# Antibody Fv variants against a HicB-like antitoxin domain-containing protein

Target, a HicB-like antitoxin domain-containing protein: MSEYMISINIEHLDEGGYRATSDSIQGLIAQGRTIAETMEIAQDVAKKLIESYFEHGDPLPEQMVPSTRLIKNIRIPVSVTV

Starting Fv: VH: QITLKESGPTLVKPTQTLTLTCTFSGFSLATDQVDASWIRQPPGKALEWLASIFYNDKKTYNPSLKSRLTVTKDTSKNQVVLTMTNMDPVDTATYYCARLSWGAFAYWGQGTLVTVSS VL: DIQMTQSPSSLSTSVGDRVTITCRASQPISSSLAWYQQKPGKAPKLLIYDASSLQSGVASRFSGSGSGTDFTFTISSLQPEDVATYFCQQTLMPPFTFGQGTKLEIK

This is the structural model for those sequences.
């Protein structure tokens, strides 16, 4: 199993919800109700796109695997019911 | 009231280029976040998505037709335009424009039948 | 590409009967699925989005369920005006793909 790091941009939509796009994976477009849901969907879409690259022999975007170095200050969305 | 209307030729000869226009009413392509798509349906067959143009001008195309398709928008005319090159009789279909929202299509034009014949 | 396979291709049943149509995705799509009704000479009408959410203005006898790869569309009590062809569509990502359709008739 290989793990890839991608970057995404998430924007709020006027009609509600969020849309993710990626500068590193052209063609990634995902939409969800919350930032957290949008990230989940974007990850699934990215997986499918990367697997398609392998099927067609296309060059992969630059990739990153986990290293021994600490990754700090990661922001994660949290949905709560109050 | 939101409406979409397709316009363009109803008869095209093989090898010619088809140009279809979708005119929006009730929305402003200049100021609203509107994503648009073109979808076709050959007589008696399933729907086939052709292309989408997103509010930020990003475009996506059906991979099987990508070399033949161009989608653009003209916000001053509130229009989205589809161009499809090298038409063939198998491309005979009803062509719809639709608003894309959450990956689905709640608003459709009435459709226009395009016949490709000598 | 994500292929959508729909079953049955046609269905004939009686007014008041429960109708069930199924749709299968070739890859998991979570709940990213829509159902449409299409009558002859008309554009499709969106009934269900996100697998189970009813579109505004759609009668409550229509419902949808499922996630992953297997989805079900149900009409709880068939009405005469429900004679149409019904399609599923995956809404996850381009290329957006549609099922082949189920032609529903009243016997």

Residues are numbered sequentially along each chain, not by an antibody scheme. The site on the target combines strands and loops, including Glu11 to Thr21 and Ile29 to Arg33, with a helix face running from Ile41 to Leu49. The heavy chain lies over the strands and loops, where its Asp35 forms a salt bridge with target Arg19. The light chain covers the helix around target Val45 and Lys48.

All structures here are computer models, and the effects on binding are predicted from them, not measured. Each variant is compared with its parent, the best design up to that point.

1. Predicted binding after heavy-chain G103L is better than that of the parent. Glycine at this CDR-H3 position makes no stable contact, whereas leucine reaches target Ile29 and Gln31, probably covering nonpolar surface that was left open. Other contacts shift too: the backbone of heavy-chain Trp102 gains a hydrogen bond to target Glu15, while heavy-chain Arg99 loses its salt bridge to that residue. G103L is carried forward.

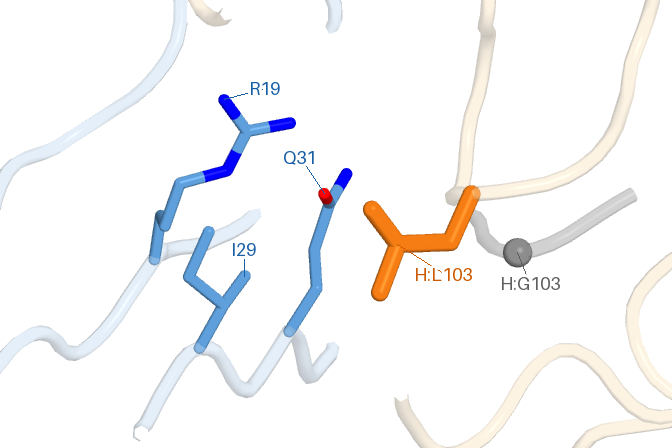
Heavy-chain G103L, with the old residue in gray, the new side chain in orange and target Arg19, Ile29 and Gln31 in blue. These views use one predicted model apiece and draw its polar contacts as dashes; a bond that most other predictions lack is treated as absent in the text.

2. The variant with heavy-chain W102L is a far weaker predicted hit than the parent. The CDR-H3 tryptophan lies against target Gly16, Gly17, Gln31, Gly32 and Arg33. Glycines leave the backbone exposed, which suits a broad, flat ring. Leucine is smaller and not planar, but it cannot be placed reliably in the model, so this explanation rests on the parent's contacts alone. Trp102 stays.

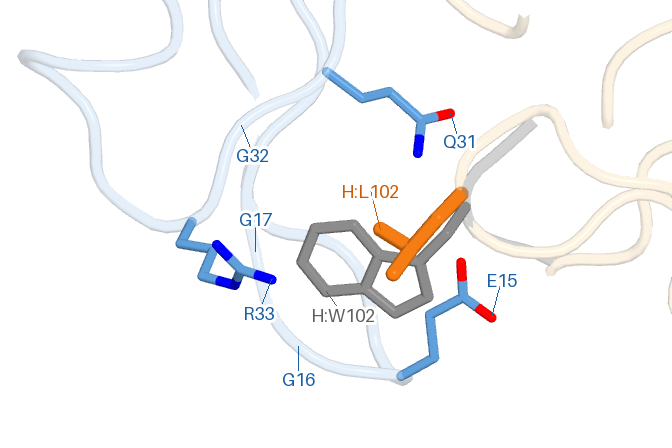
Heavy-chain W102L with target Glu15 to Gly17 and Gln31 to Arg33.

3. For heavy-chain A104R, the prediction is that binding goes up. Neither alanine nor arginine keeps a contact with the target from this CDR-H3 position. Elsewhere, heavy-chain Phe54 settles against target Arg19, heavy-chain Trp102 trades packing against target Gln31 for Glu15, and heavy-chain Gln33 and Tyr55 leave target Leu13. An effect on loop shape is possible, but the contacts do not explain the gain. A104R is carried forward.

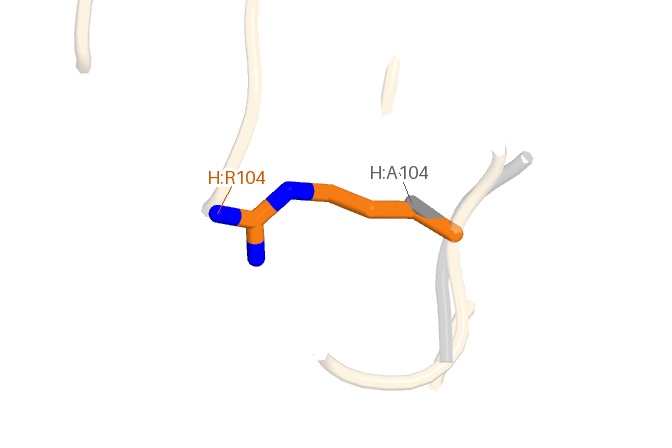
Heavy-chain A104R, with no target residue near enough to be drawn.

4. With light-chain S32H, modelled binding is better than the parent's. The CDR-L1 serine has no lasting contact, while histidine rests against Ile41 on the target helix. The ring probably spans a gap that serine is too short to cross. The gain comes even though heavy-chain Trp102 loses its backbone hydrogen bond to target Glu15. S32H joins the parent.

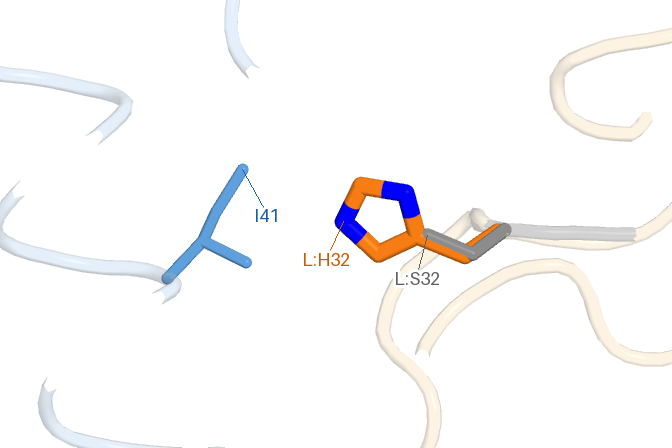
Light-chain S32H beside target Ile41.

5. Heavy-chain W102F gives a weaker predicted hit than the parent. Tryptophan spans target Gly16, Gly17, Gly32 and Arg33, but phenylalanine reaches only Glu15 and Gly16. An aromatic ring alone thus seems insufficient, and the larger indole is probably what lets one side chain cover both stretches of the target. The mutation is dropped.

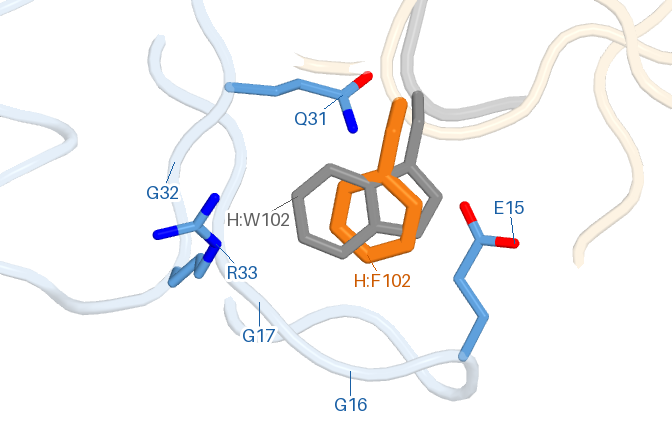
Heavy-chain W102F with target Glu15 to Gly17 and Gln31 to Arg33.

6. The computed call for heavy-chain T60I is that binding stays about flat. Threonine in CDR-H2 touches target Ile29, and isoleucine, although more hydrophobic, does not hold that contact. Losing it at no evident cost suggests that it is peripheral. The parent keeps Thr60.

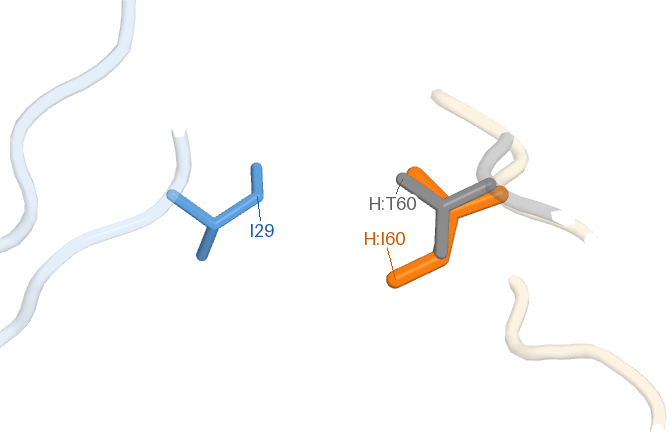
Heavy-chain T60I beside target Ile29.

7. Binding after heavy-chain K58N is predicted to be on par with the parent's. The CDR-H2 lysine lies along target Thr21 and Ile29, while the shorter asparagine only grazes Thr21. The lysine has no salt bridge to the target in the parent, which may be why its charge is not missed. The parent is unchanged.

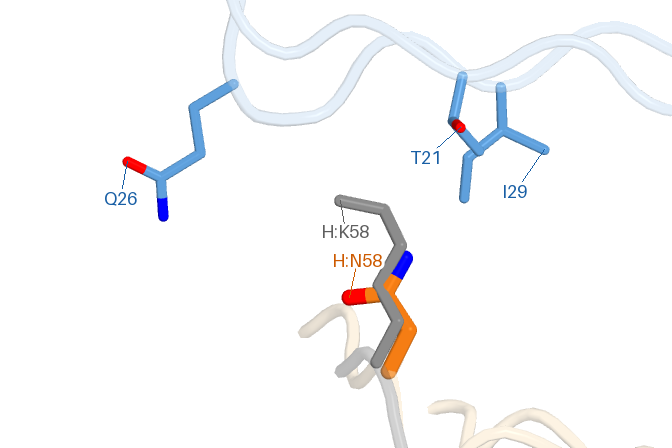
Heavy-chain K58N with target Thr21, Gln26 and Ile29.

8. The variant with light-chain D50E is modelled as a hit comparable to the parent. This CDR-L2 aspartate forms a salt bridge with target Arg33 in the starting design, but has no persistent contact in the current parent. Glutamate offers the same charge with longer reach and still does not restore the pair. Asp50 stays.

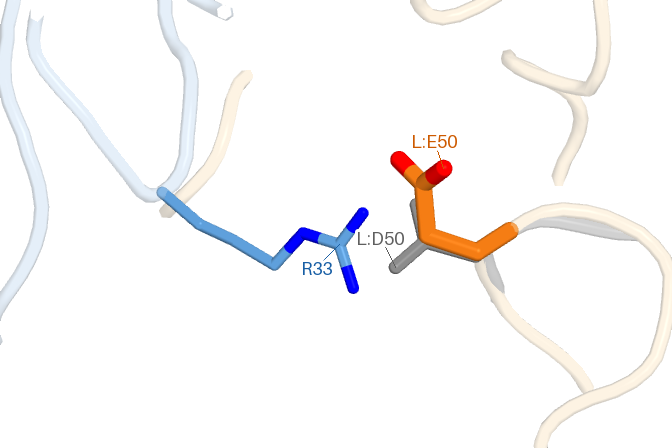
Light-chain D50E near target Arg33.

9. For light-chain P28D, predicted binding is essentially flat. Proline and aspartate both form a hydrogen bond to target Lys48 through the CDR-L1 backbone, and the added negative charge produces no salt bridge. A main-chain contact can survive a very different side chain, which likely accounts for the tolerance. The mutation is not kept.

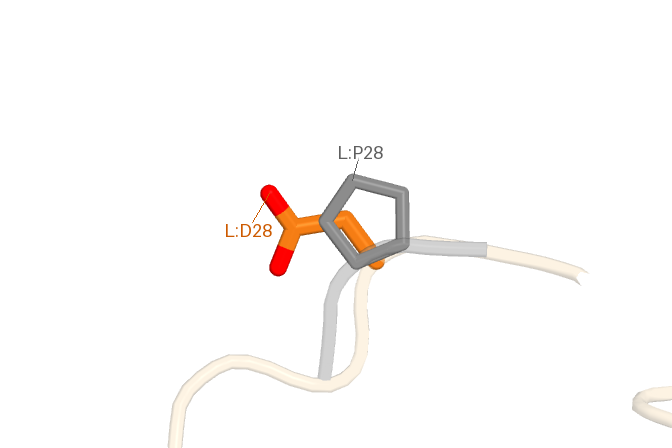
Light-chain P28D, with no target residue drawn.

10. Predicted binding after light-chain L92Y is far worse than that of the parent. The CDR-L3 leucine sits against target Val45 and Lys48. Tyrosine instead meets target Ile41 and Asp44, with a hydrogen bond to the latter, and light-chain Ile2 and Gln27 also lose touch with target Lys48. New salt bridges appear, including one from light-chain Asp1 to that lysine, but they apparently cannot make up for the lost packing on the helix. Leu92 stays.

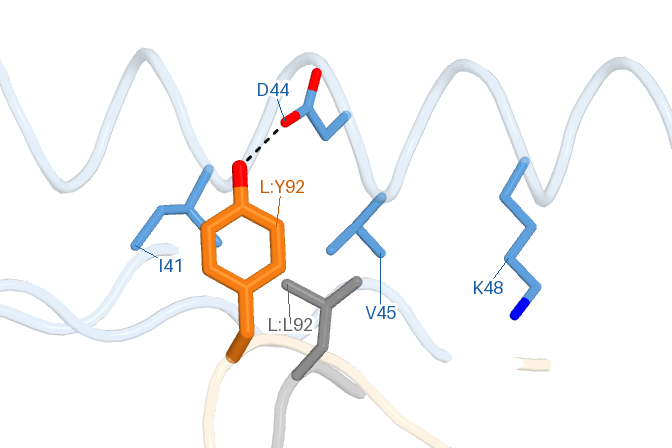
Light-chain L92Y with target Ile41, Asp44, Val45 and Lys48.

11. Heavy-chain L103F is computed to be a far weaker hit than the parent. Leucine now touches only target Gln31, and phenylalanine extends this to Ile29 and Ala30. Across the interface, however, light-chain Ile2, Gln27 and Pro28 all lose their contacts with target Lys48. The bulky ring may shift the whole Fv, gaining local contact at the expense of the fit on the helix. The mutation is dropped.

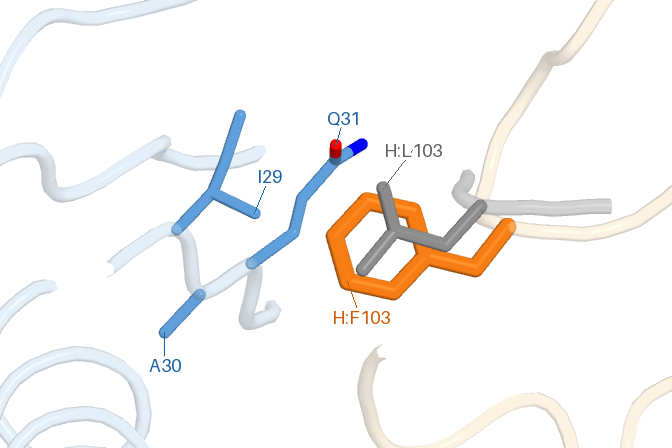
Heavy-chain L103F with target Ile29, Ala30 and Gln31.

12. The prediction for heavy-chain L103I is that binding goes sharply down. Leucine rests against target Gln31, but the model gives no dependable placement for isoleucine, so there are no new contacts to compare. The two are alike in size and hydrophobicity, which points to shape: branching next to the backbone may not suit this loop. Leu103 stays.

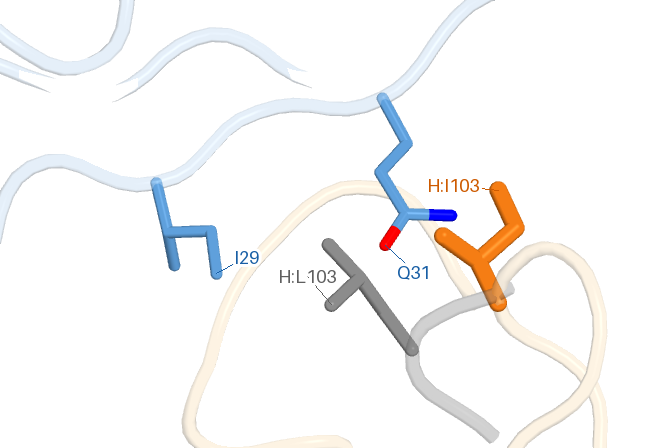
Heavy-chain L103I with target Ile29 and Gln31.

13. With heavy-chain F54P, expected binding is far worse than the parent's. The CDR-H2 phenylalanine lies against target Arg19 and Ile29, whereas proline only brushes Arg19. Proline removes the aromatic surface and also restricts the backbone, and either could contribute. Renewed contacts from heavy-chain Gln33 and Tyr55 to target Leu13 do not compensate. Phe54 is retained.

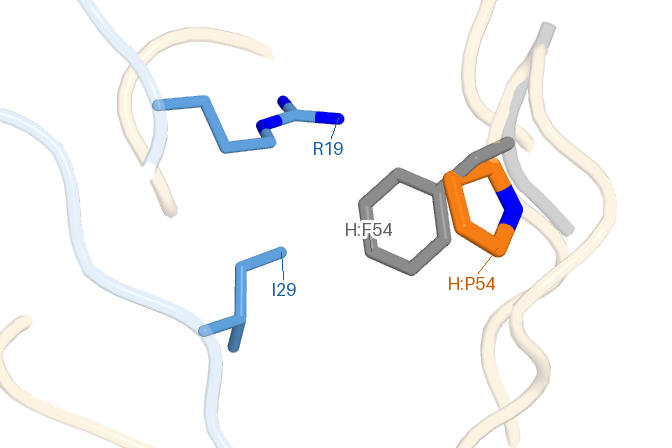
Heavy-chain F54P with target Arg19 and Ile29.

14. Light-chain P94V gives a predicted hit comparable to the parent. Valine keeps the CDR-L3 proline's contact with target Ile29 and adds Gly27. Meanwhile, heavy-chain Lys58 leaves target Ile29 and light-chain Gln27 leaves target Lys48. Either compact nonpolar residue seems adequate here, and the parent keeps proline.

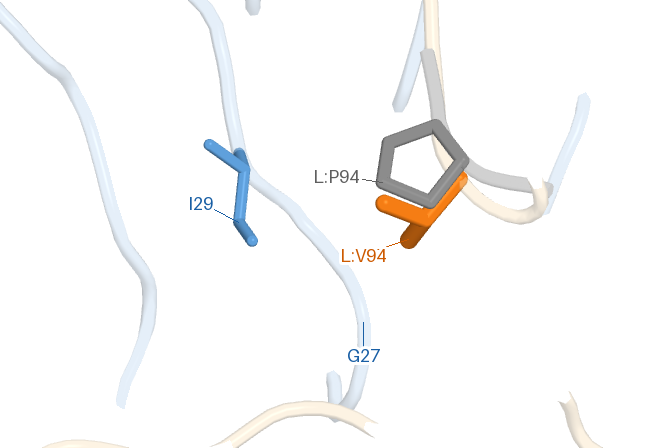
Light-chain P94V with target Gly27 and Ile29.

15. For light-chain M93F, computed binding is steeply down. The CDR-L3 methionine fits against target Val45, Lys48 and Leu49. Phenylalanine exchanges the nonpolar Leu49 for the charged Asp44, and light-chain Ile2 and Pro28 lose their hold on target Lys48. A flexible, unbranched side chain probably follows this helix surface in a way that a rigid ring cannot. Met93 stays.

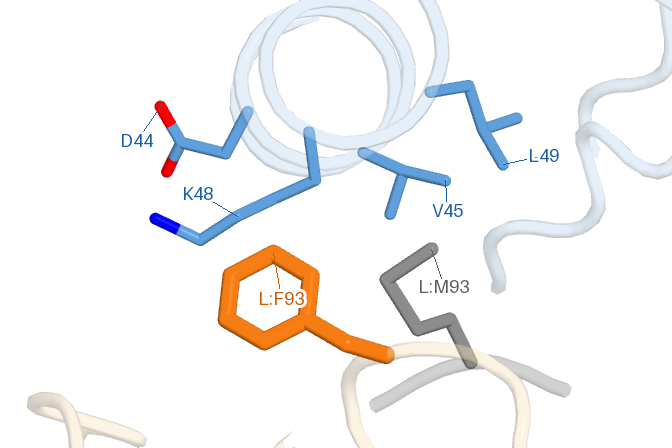
Light-chain M93F with target Asp44, Val45, Lys48 and Leu49.

16. Binding after heavy-chain W102R is predicted to be worse than the parent's. Arginine lies against target Glu15 and forms a hydrogen bond to its backbone, but gives up tryptophan's coverage of Gly16, Gly17, Gly32 and Arg33. Like phenylalanine, it costs less than leucine does, perhaps because both have a planar group that partly stands in for the indole. Trp102 is retained.

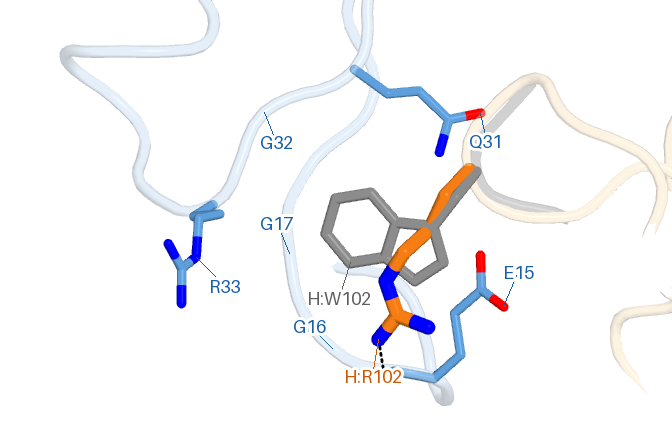
Heavy-chain W102R with target Glu15 to Gly17 and Gln31 to Arg33.

17. The variant with heavy-chain K58S is expected to be a hit comparable to the parent. Serine holds neither of the lysine's contacts, with target Thr21 or Ile29. Together with K58N, this suggests that the position borders the interface without contributing much to it. The parent is unchanged.

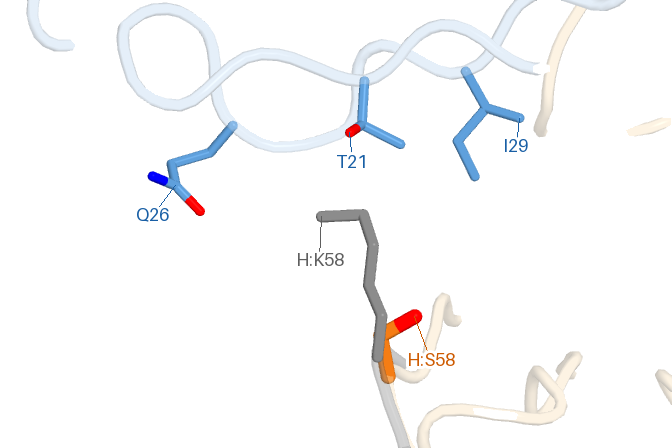
Heavy-chain K58S with target Thr21, Gln26 and Ile29.

The best design of the series is variant 4, which carries heavy-chain G103L+A104R and light-chain S32H. Its predicted binding is far better than that of the starting Fv, and its interface is modelled with moderate confidence.

Final Fv: VH: QITLKESGPTLVKPTQTLTLTCTFSGFSLATDQVDASWIRQPPGKALEWLASIFYNDKKTYNPSLKSRLTVTKDTSKNQVVLTMTNMDPVDTATYYCARLSWLRFAYWGQGTLVTVSS VL: DIQMTQSPSSLSTSVGDRVTITCRASQPISSHLAWYQQKPGKAPKLLIYDASSLQSGVASRFSGSGSGTDFTFTISSLQPEDVATYFCQQTLMPPFTFGQGTKLEIK

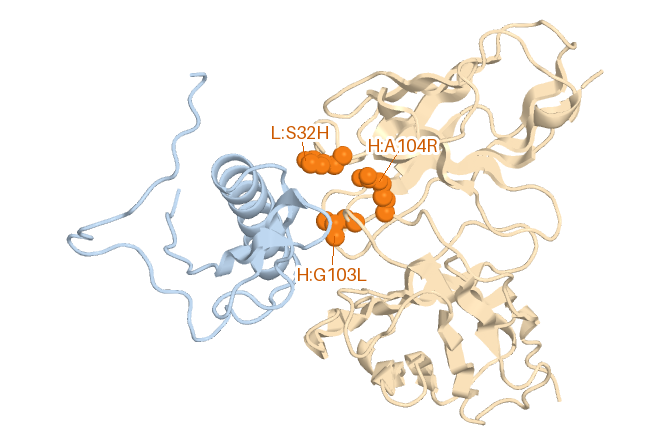
The whole final complex, with the target in pale blue, the Fv in pale orange and the side chains that differ from the start as orange spheres.

Over the target's strands and loops, the predictions favor tryptophan at heavy-chain 102 to cover the glycine-rich patch, leucine at heavy-chain 103 against target Gln31, and phenylalanine at heavy-chain 54 against target Arg19 and Ile29. They also prefer arginine to alanine at heavy-chain 104, for no clear structural reason. Heavy-chain Gln33, Asp35, Tyr55 and Ser101 make polar contacts with target Asp14, Arg19, Glu11 and Glu15, respectively, but no variant tests their importance.

On the helix, the predictions favor histidine at light-chain 32 to reach target Ile41, with leucine and methionine at light-chain 92 and 93 as nonaromatic, hydrophobic partners for the surface formed by target Val45, Lys48 and Leu49. Heavy-chain 58 and 60 and light-chain 28, 50 and 94 tolerate the mutations tried, without a clear gain.

The changes the predictions argue against are aromatic rings at light-chain 92 or 93 or heavy-chain 103, isoleucine at heavy-chain 103, proline at heavy-chain 54, and each tested replacement of heavy-chain Trp102. At these positions, matching the target's shape appears to matter more than adding bulk or another hydrogen bond.